# Shaping a nanobody against a Dam-replacing protein HTH domain

The target is a Dam-replacing protein HTH domain-containing protein, of which the sequence here may be a single domain. Its binding site combines a long, largely polar loop with neighboring helices and an arginine-rich pair of strands.

Target sequence: MSIEEAIIRVFKNKPNKIFAVQEIYSDFEEYYDLSDYQRQLDSNHPQPRFHHEIRSVLAKLEHDGIIIRIGRNERKLAKNT

Starting nanobody: QVQLVESGGGLVQAGGSLRLSCAASGYNLDLYDVGWFRQAPGKEREGVAAMDSGSKLTLYADSVKGRFTISRDKGKNTVYLQMDSLKPEDTATYYCAAIDEGPWAEPKVHWGQGTQVTVSS

Here is the predicted structure of the unmutated complex.
Amino acid sequence: MSIEEAIIRVFKNKPNKIFAVQEIYSDFEEYYDLSDYQRQLDSNHPQPRFHHEIRSVLAKLEHDGIIIRIGRNERKLAKNT
Amino acid sequence: QVQLVESGGGLVQAGGSLRLSCAASGYNLDLYDVGWFRQAPGKEREGVAAMDSGSKLTLYADSVKGRFTISRDKGKNTVYLQMDSLKPEDTATYYCAAIDEGPWAEPKVHWGQGTQVTVSS
Repeated sequence: MSIEEAIIRVFKNKPNKIFAVQEIYSDFEEYYDLSDYQRQLDSNHPQPRFHHEIRSVLAKLEHDGIIIRIGRNERKLAKNT
Repeated sequence: QVQLVESGGGLVQAGGSLRLSCAASGYNLDLYDVGWFRQAPGKEREGVAAMDSGSKLTLYADSVKGRFTISRDKGKNTVYLQMDSLKPEDTATYYCAAIDEGPWAEPKVHWGQGTQVTVSS
């Protein structure tokens, strides 16, 4: 039920899909129950707080080889899963 | 290089209205999440309003809900903040921001230079 686990579920539910980051934000809510604080406007980004949290996890998953970057704003599940 | 230029600030009496504009060059703002922030002297910067690239999600700070409205004009590369029922507490420098969503954990946020809003009692 961590943010990381929920993001991994987003990718694994559609394992061949190339996701735009905005699609990850939307699909994530199907697996994670966001708090009111996480839905609030961030202090340093023109986005909800949870969008920044998701991007931090996407960077970690990419570094760990779990997902790959396809384009500027696109990610997919790495095939060696 | 992205450049954001705010305008529309000024002096207004409490209860009054102002409309801020943010014109962009170097980016098509229709493709990016955008927002307005403010900072009063001696205080931390705070988010005021934001709108996603699809214009489906709008967010407001609790202190401005029902009084401020963010919007964008597709094709003019401009974002607006309509500020109604202004209070002295709204006095601040207002900044436009747009996020460059790269593959990094720390995306680049492009900031304008700011426009001053002063609300007299």

Residues are numbered sequentially along each chain, without an antibody numbering scheme. All structures and binding effects are computed, not measured, and may be mistaken. Each mutant is built on and compared with the current lead, initially the starting nanobody.

## 1. A50W

With A50W in CDR2, predicted affinity falls. The binder's Ala50 rests against Leu41 and Pro46 in the target's long loop, and the mutant cannot be placed reliably. A tryptophan ring probably needs more room than this spot offers.

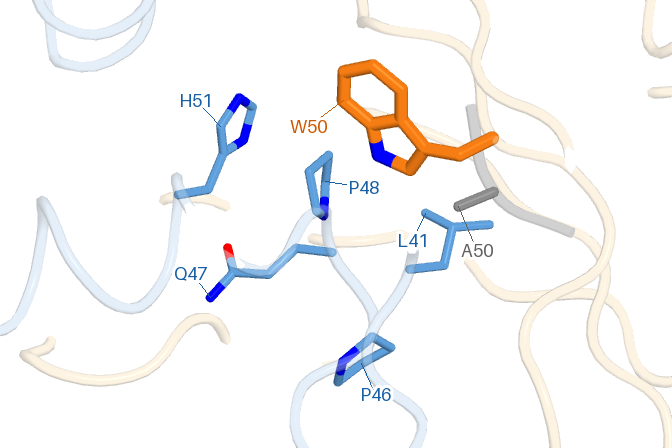
A50W near target Leu41 and Pro46, with the old side chain gray, the new one orange and target residues blue. Throughout, dashed lines are the polar contacts of just the one model drawn; the text counts only contacts that most of the models share.

## 2. V109T

V109T in CDR3 leaves predicted affinity essentially unchanged. Valine packs against target His45, whereas threonine, similar in shape but bearing a hydroxyl, hydrogen-bonds to it. The two interactions appear interchangeable, and valine stays.

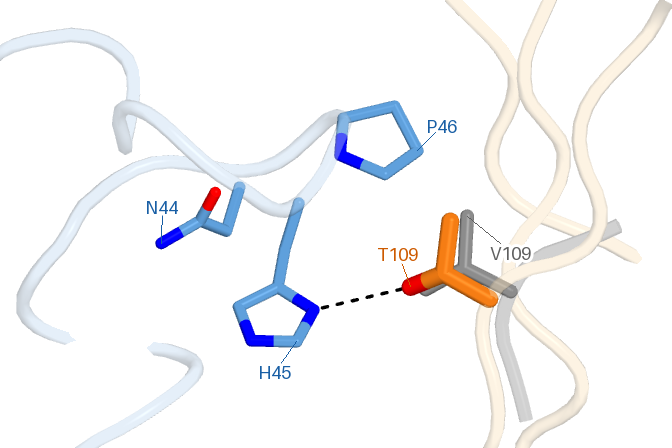
V109T beside target Asn44, His45 and Pro46.

## 3. Y32E/D33L

The CDR1 pair Y32E/D33L is disfavored by the calculation. The binder's Tyr32 only grazes target Arg72, while Asp33 packs against and hydrogen-bonds to target Gln47. Leucine's side chain cannot make that bond, but with two replacements and no dependable model of the complex, neither can be blamed alone.

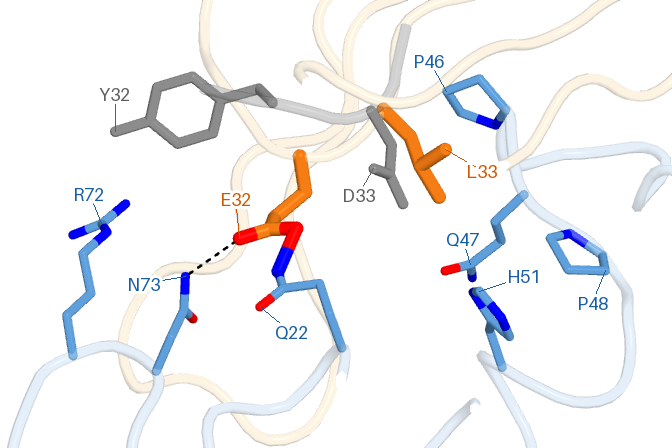
Y32E/D33L near target Gln47 and Arg72.

## 4. A97L

A97L, at the base of CDR3, brings a predicted loss. Alanine lies just within reach of target Pro46, and the leucine mutant has no well-defined binding mode. The slight contact evidently need not mean there is space to fill.

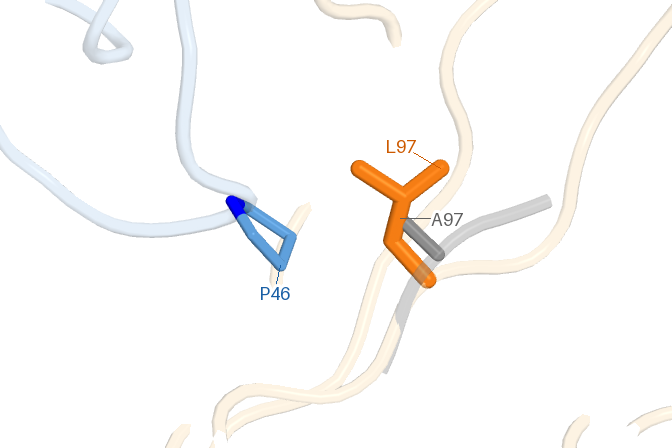
A97L beside target Pro46.

## 5. Y27W/E101W

Predicted affinity drops with Y27W/E101W. Tyr27 in CDR1 has no lasting target contact, whereas Glu101 in CDR3 hydrogen-bonds to target Tyr25 and Gln47. Removing that carboxylate is a plausible cause, although the replacements are not separated and the mutant's placement is uncertain.

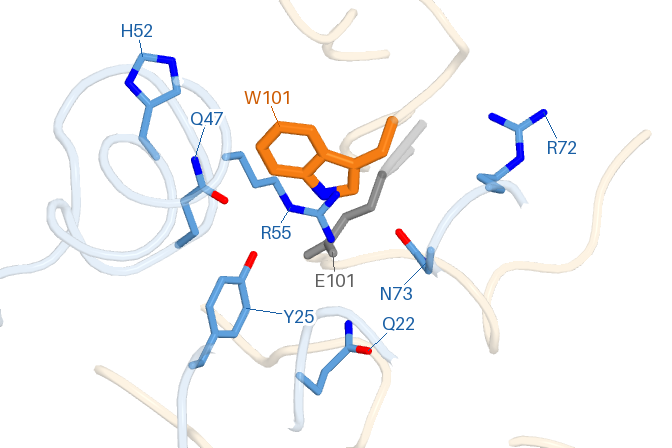
E101W near target Tyr25, Gln47 and Arg55.

## 6. L59V

The calculation is indifferent to L59V in CDR2. Valine keeps leucine's packing against target Leu41 and Pro48 and adds Gln40. Other contacts appear, including a hydrogen bond from binder Ser53 to target Gln22, without improving the prediction. Either aliphatic side chain seems adequate, and leucine is retained.

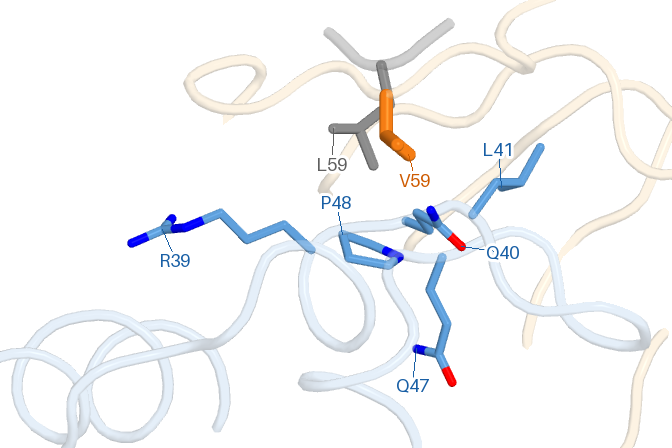
L59V beside target Gln40, Leu41 and Pro48.

## 7. Y32W

Y32W in CDR1 makes little difference to predicted affinity. Tyrosine brushes target Arg72, and tryptophan has no persistent target contact, suggesting a peripheral position. The starting nanobody remains the current lead.

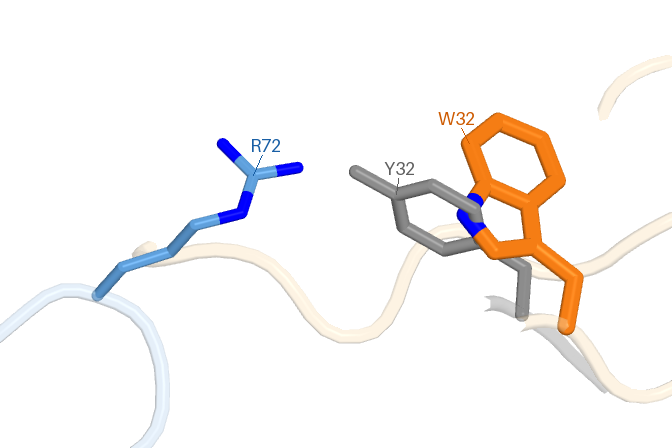
Y32W near target Arg72.

## 8. G102N

With G102N in CDR3, predicted affinity rises. Glycine scarcely reaches target Arg72, but asparagine packs against both Arg72 and Asn73, a polar surface suited to a small amide. The backbones of binder Asp100 and Glu101 gain hydrogen bonds to target Arg55, and Trp104 meets target Arg69. Binder Ile99 and Pro107 lose packing against His45 and Arg55, respectively, so the benefit may involve a resettling of the loop. This mutant becomes the current lead.

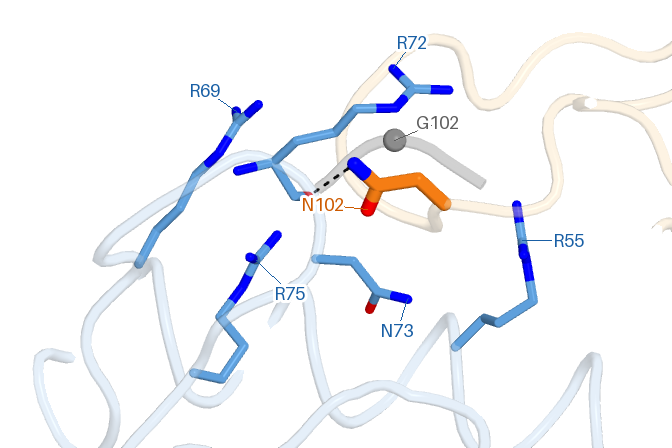
G102N among target Arg55, Arg72 and Asn73.

## 9. G35R/P103L

G35R/P103L produces a large predicted loss and no credible bound arrangement. Gly35 in CDR1 lightly touches target Pro46, as Pro103 in CDR3 does target Arg55. Arginine could crowd the target's loop, and leucine could reshape CDR3, but their effects cannot be separated.

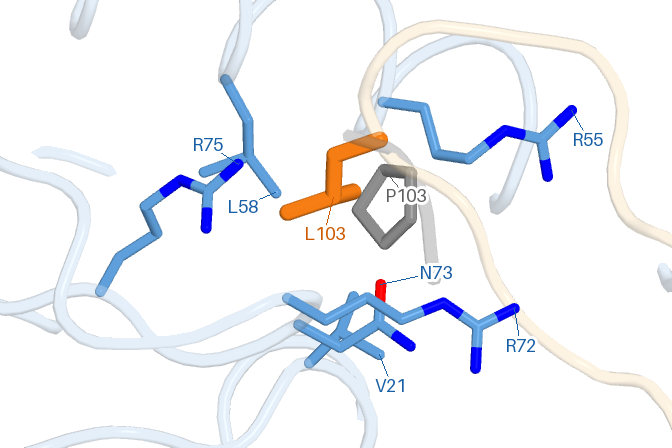
P103L near target Val21, Arg55 and Arg75.

## 10. A97D

A97D in CDR3 is strongly disfavored by the calculation, which finds no convincing complex. Aspartate would put a charge where alanine grazes the nonpolar ring of target Pro46. Together with A97L, this suggests that the position needs a small, uncharged residue.

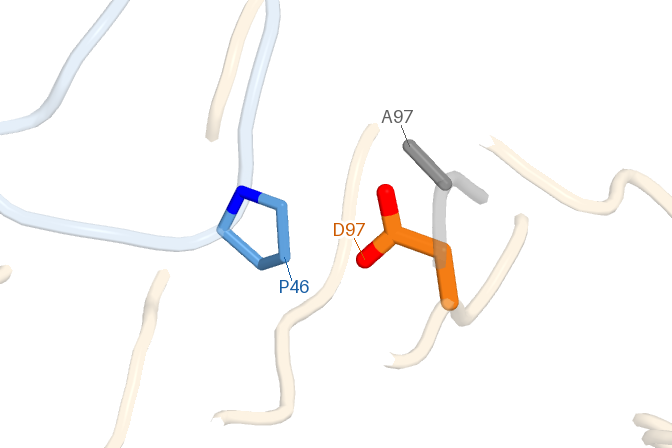
A97D beside target Pro46.

## 11. E101D/P103G

The CDR3 pair E101D/P103G yields a predicted gain. In the current lead, the backbone of Glu101 hydrogen-bonds to target Arg55. The shorter Asp101 forms a salt bridge with that arginine, hydrogen-bonds to target Tyr25 and Gln47, packs against Tyr25, and bonds to Gln22 through its backbone.

Where Pro103 only skimmed Arg55, Gly103 makes a backbone hydrogen bond to target Arg75, as binder Asn102 now does too. Binder Leu59 and Ile99 gain packing against Gln47 and His45, respectively, while the Phe37 contact with target Ser43 and the Asp100 backbone bond to Arg55 disappear. Glycine's flexibility may help seat the aspartate, but the credit belongs to the pair, and both replacements are carried forward.

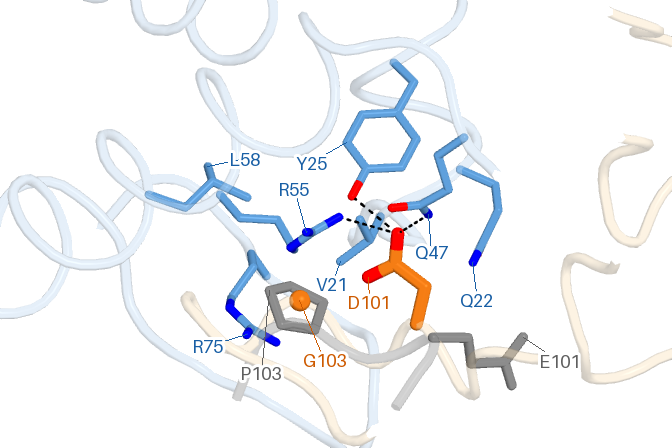
E101D/P103G near target Gln22, Tyr25, Gln47, Arg55 and Arg75.

## 12. G103I

Predicted affinity falls when G103I is introduced into CDR3. Isoleucine gives up the backbone bond to target Arg75 and makes only glancing contact with Arg55. New salt bridges join binder Asp33 to Arg55 and Asp101 to Arg72, but packing against target Gln47 and His45 thins. The bulky, branched side chain probably hinders the turn that glycine allows.

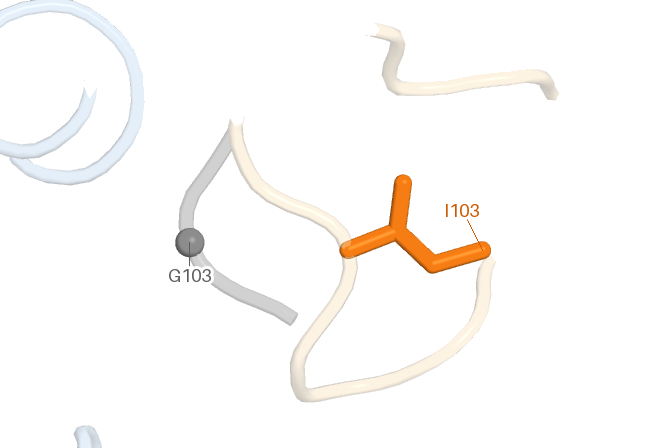
G103I, with the old binder laid onto the new pose and no target residue close enough to draw.

## 13. D101H/G103T

For D101H/G103T in CDR3, predicted affinity holds about level. Histidine trades the aspartate's contacts with target Tyr25, Gln47 and Arg55 for packing and an added hydrogen bond at Gln22. Threonine loses the Arg75 bond and just touches target Val21 and Asn73. New packing of binder Trp104 against target Ala20 and Val21 may help offset these losses. The current lead keeps Asp101 and Gly103.

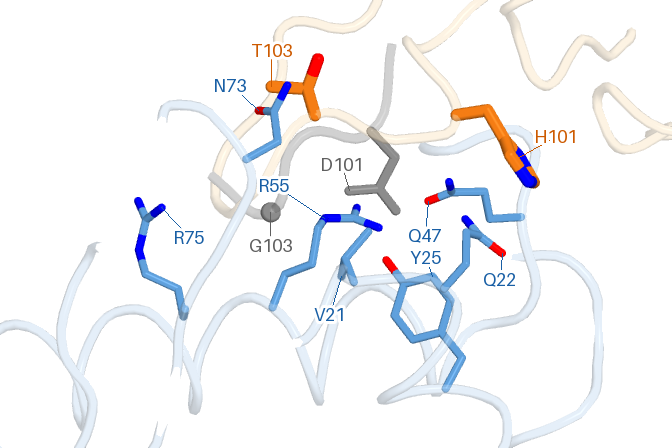
D101H/G103T near target Val21, Gln22, Tyr25 and Asn73.

## 14. G103Y

G103Y in CDR3 leads to a predicted loss. Tyrosine packs against target Arg69 and Arg72, but the backbone bond to Arg75 goes, as does the one from binder Asp101 to target Gln22. Binder Leu59 and Ile99 also release Gln47 and His45. As with isoleucine, a large side chain seems to disturb the loop's fit.

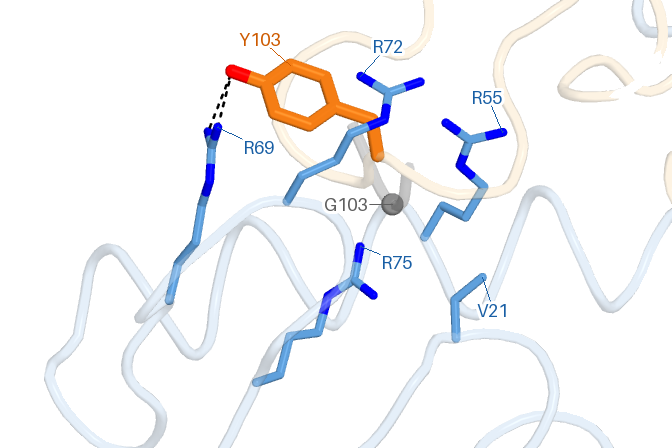
G103Y near target Arg69, Arg72 and Arg75.

## 15. A105P

A105P in CDR3 is favored by the calculation. Alanine lies loosely against His52, Arg55 and Ala59 of a target helix. Proline packs against Ala59 and makes a backbone hydrogen bond to Arg55, although binder Val109 loses contact with target His45. The ring may both supply nonpolar surface and hold the backbone in a useful orientation. This mutant becomes the current lead.

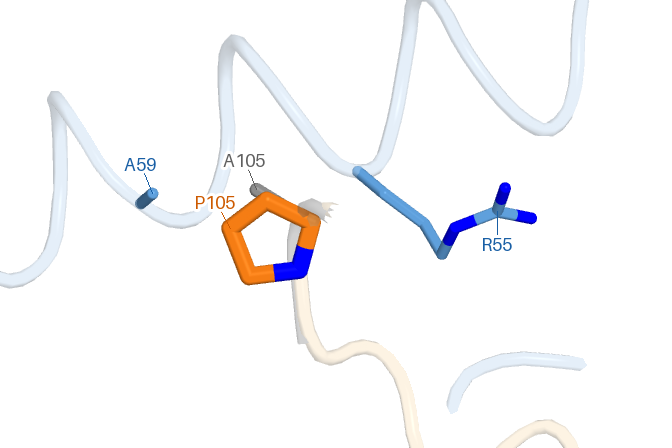
A105P beside target Arg55 and Ala59.

## 16. N102Y

With N102Y in CDR3, predicted affinity falls steeply. Tyrosine still packs against target Arg72 and Asn73, but the backbone hydrogen bond shifts from Arg75 to Arg69, and binder Leu59 loses target Gln47. These modest changes do not readily explain so large an effect. Asparagine is retained.

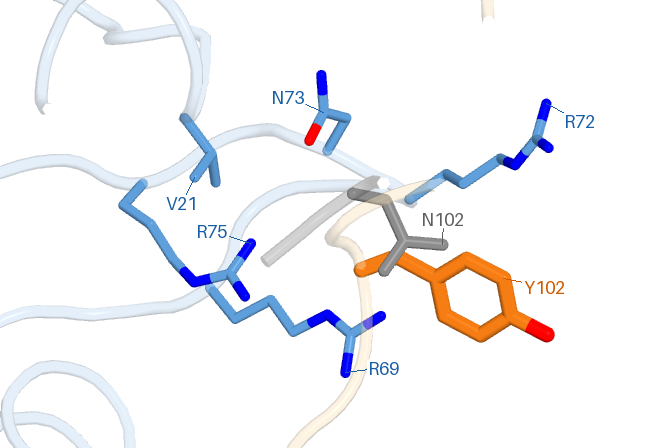
N102Y among target Arg69, Arg72, Asn73 and Arg75.

## What the target favors

The best design carries E101D/G102N/P103G/A105P, all in CDR3. Its predicted affinity is far higher than that of the starting nanobody, and its interface is modelled with confidence.

Final nanobody: QVQLVESGGGLVQAGGSLRLSCAASGYNLDLYDVGWFRQAPGKEREGVAAMDSGSKLTLYADSVKGRFTISRDKGKNTVYLQMDSLKPEDTATYYCAAIDDNGWPEPKVHWGQGTQVTVSS

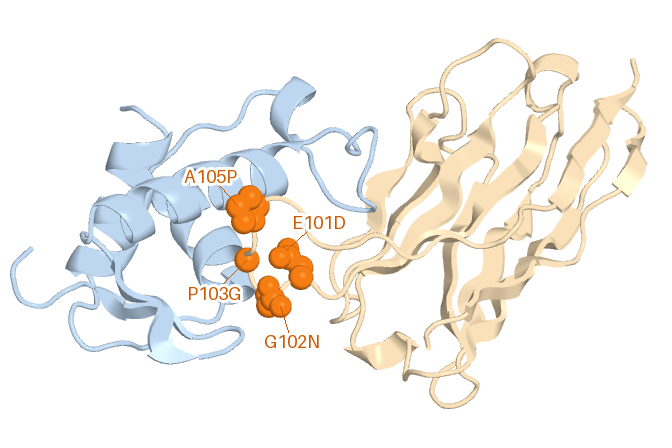
The final complex, with the target pale blue, the binder pale orange and side chains that differ from the start as orange spheres.

The predictions favor a largely nonpolar surface against the target's long loop. Binder Phe37, Ala50, Leu57, Leu59 and Ile99 together cover Leu41 and Asn44 through Pro48, while Asp33 hydrogen-bonds to Gln47. Valine is tolerated at binder position 59 and threonine at 109, but positions 50 and 97 appear to need small side chains.

Toward the target's arginines, the predictions favor carboxylates and an accessible CDR3 backbone. Binder Asp100 pairs with Arg72, and Asp101 with Arg55, Tyr25 and Gln47, although His101 with Thr103 does about as well. A compact asparagine at 102 and glycine at 103 present the backbone to Arg75, and proline at 105 suits the helix at Arg55 and Ala59.

The replacements to avoid, on these calculations, are added bulk at binder positions 50 and 97, an acidic residue at 97, tyrosine at 102, and large side chains at 103.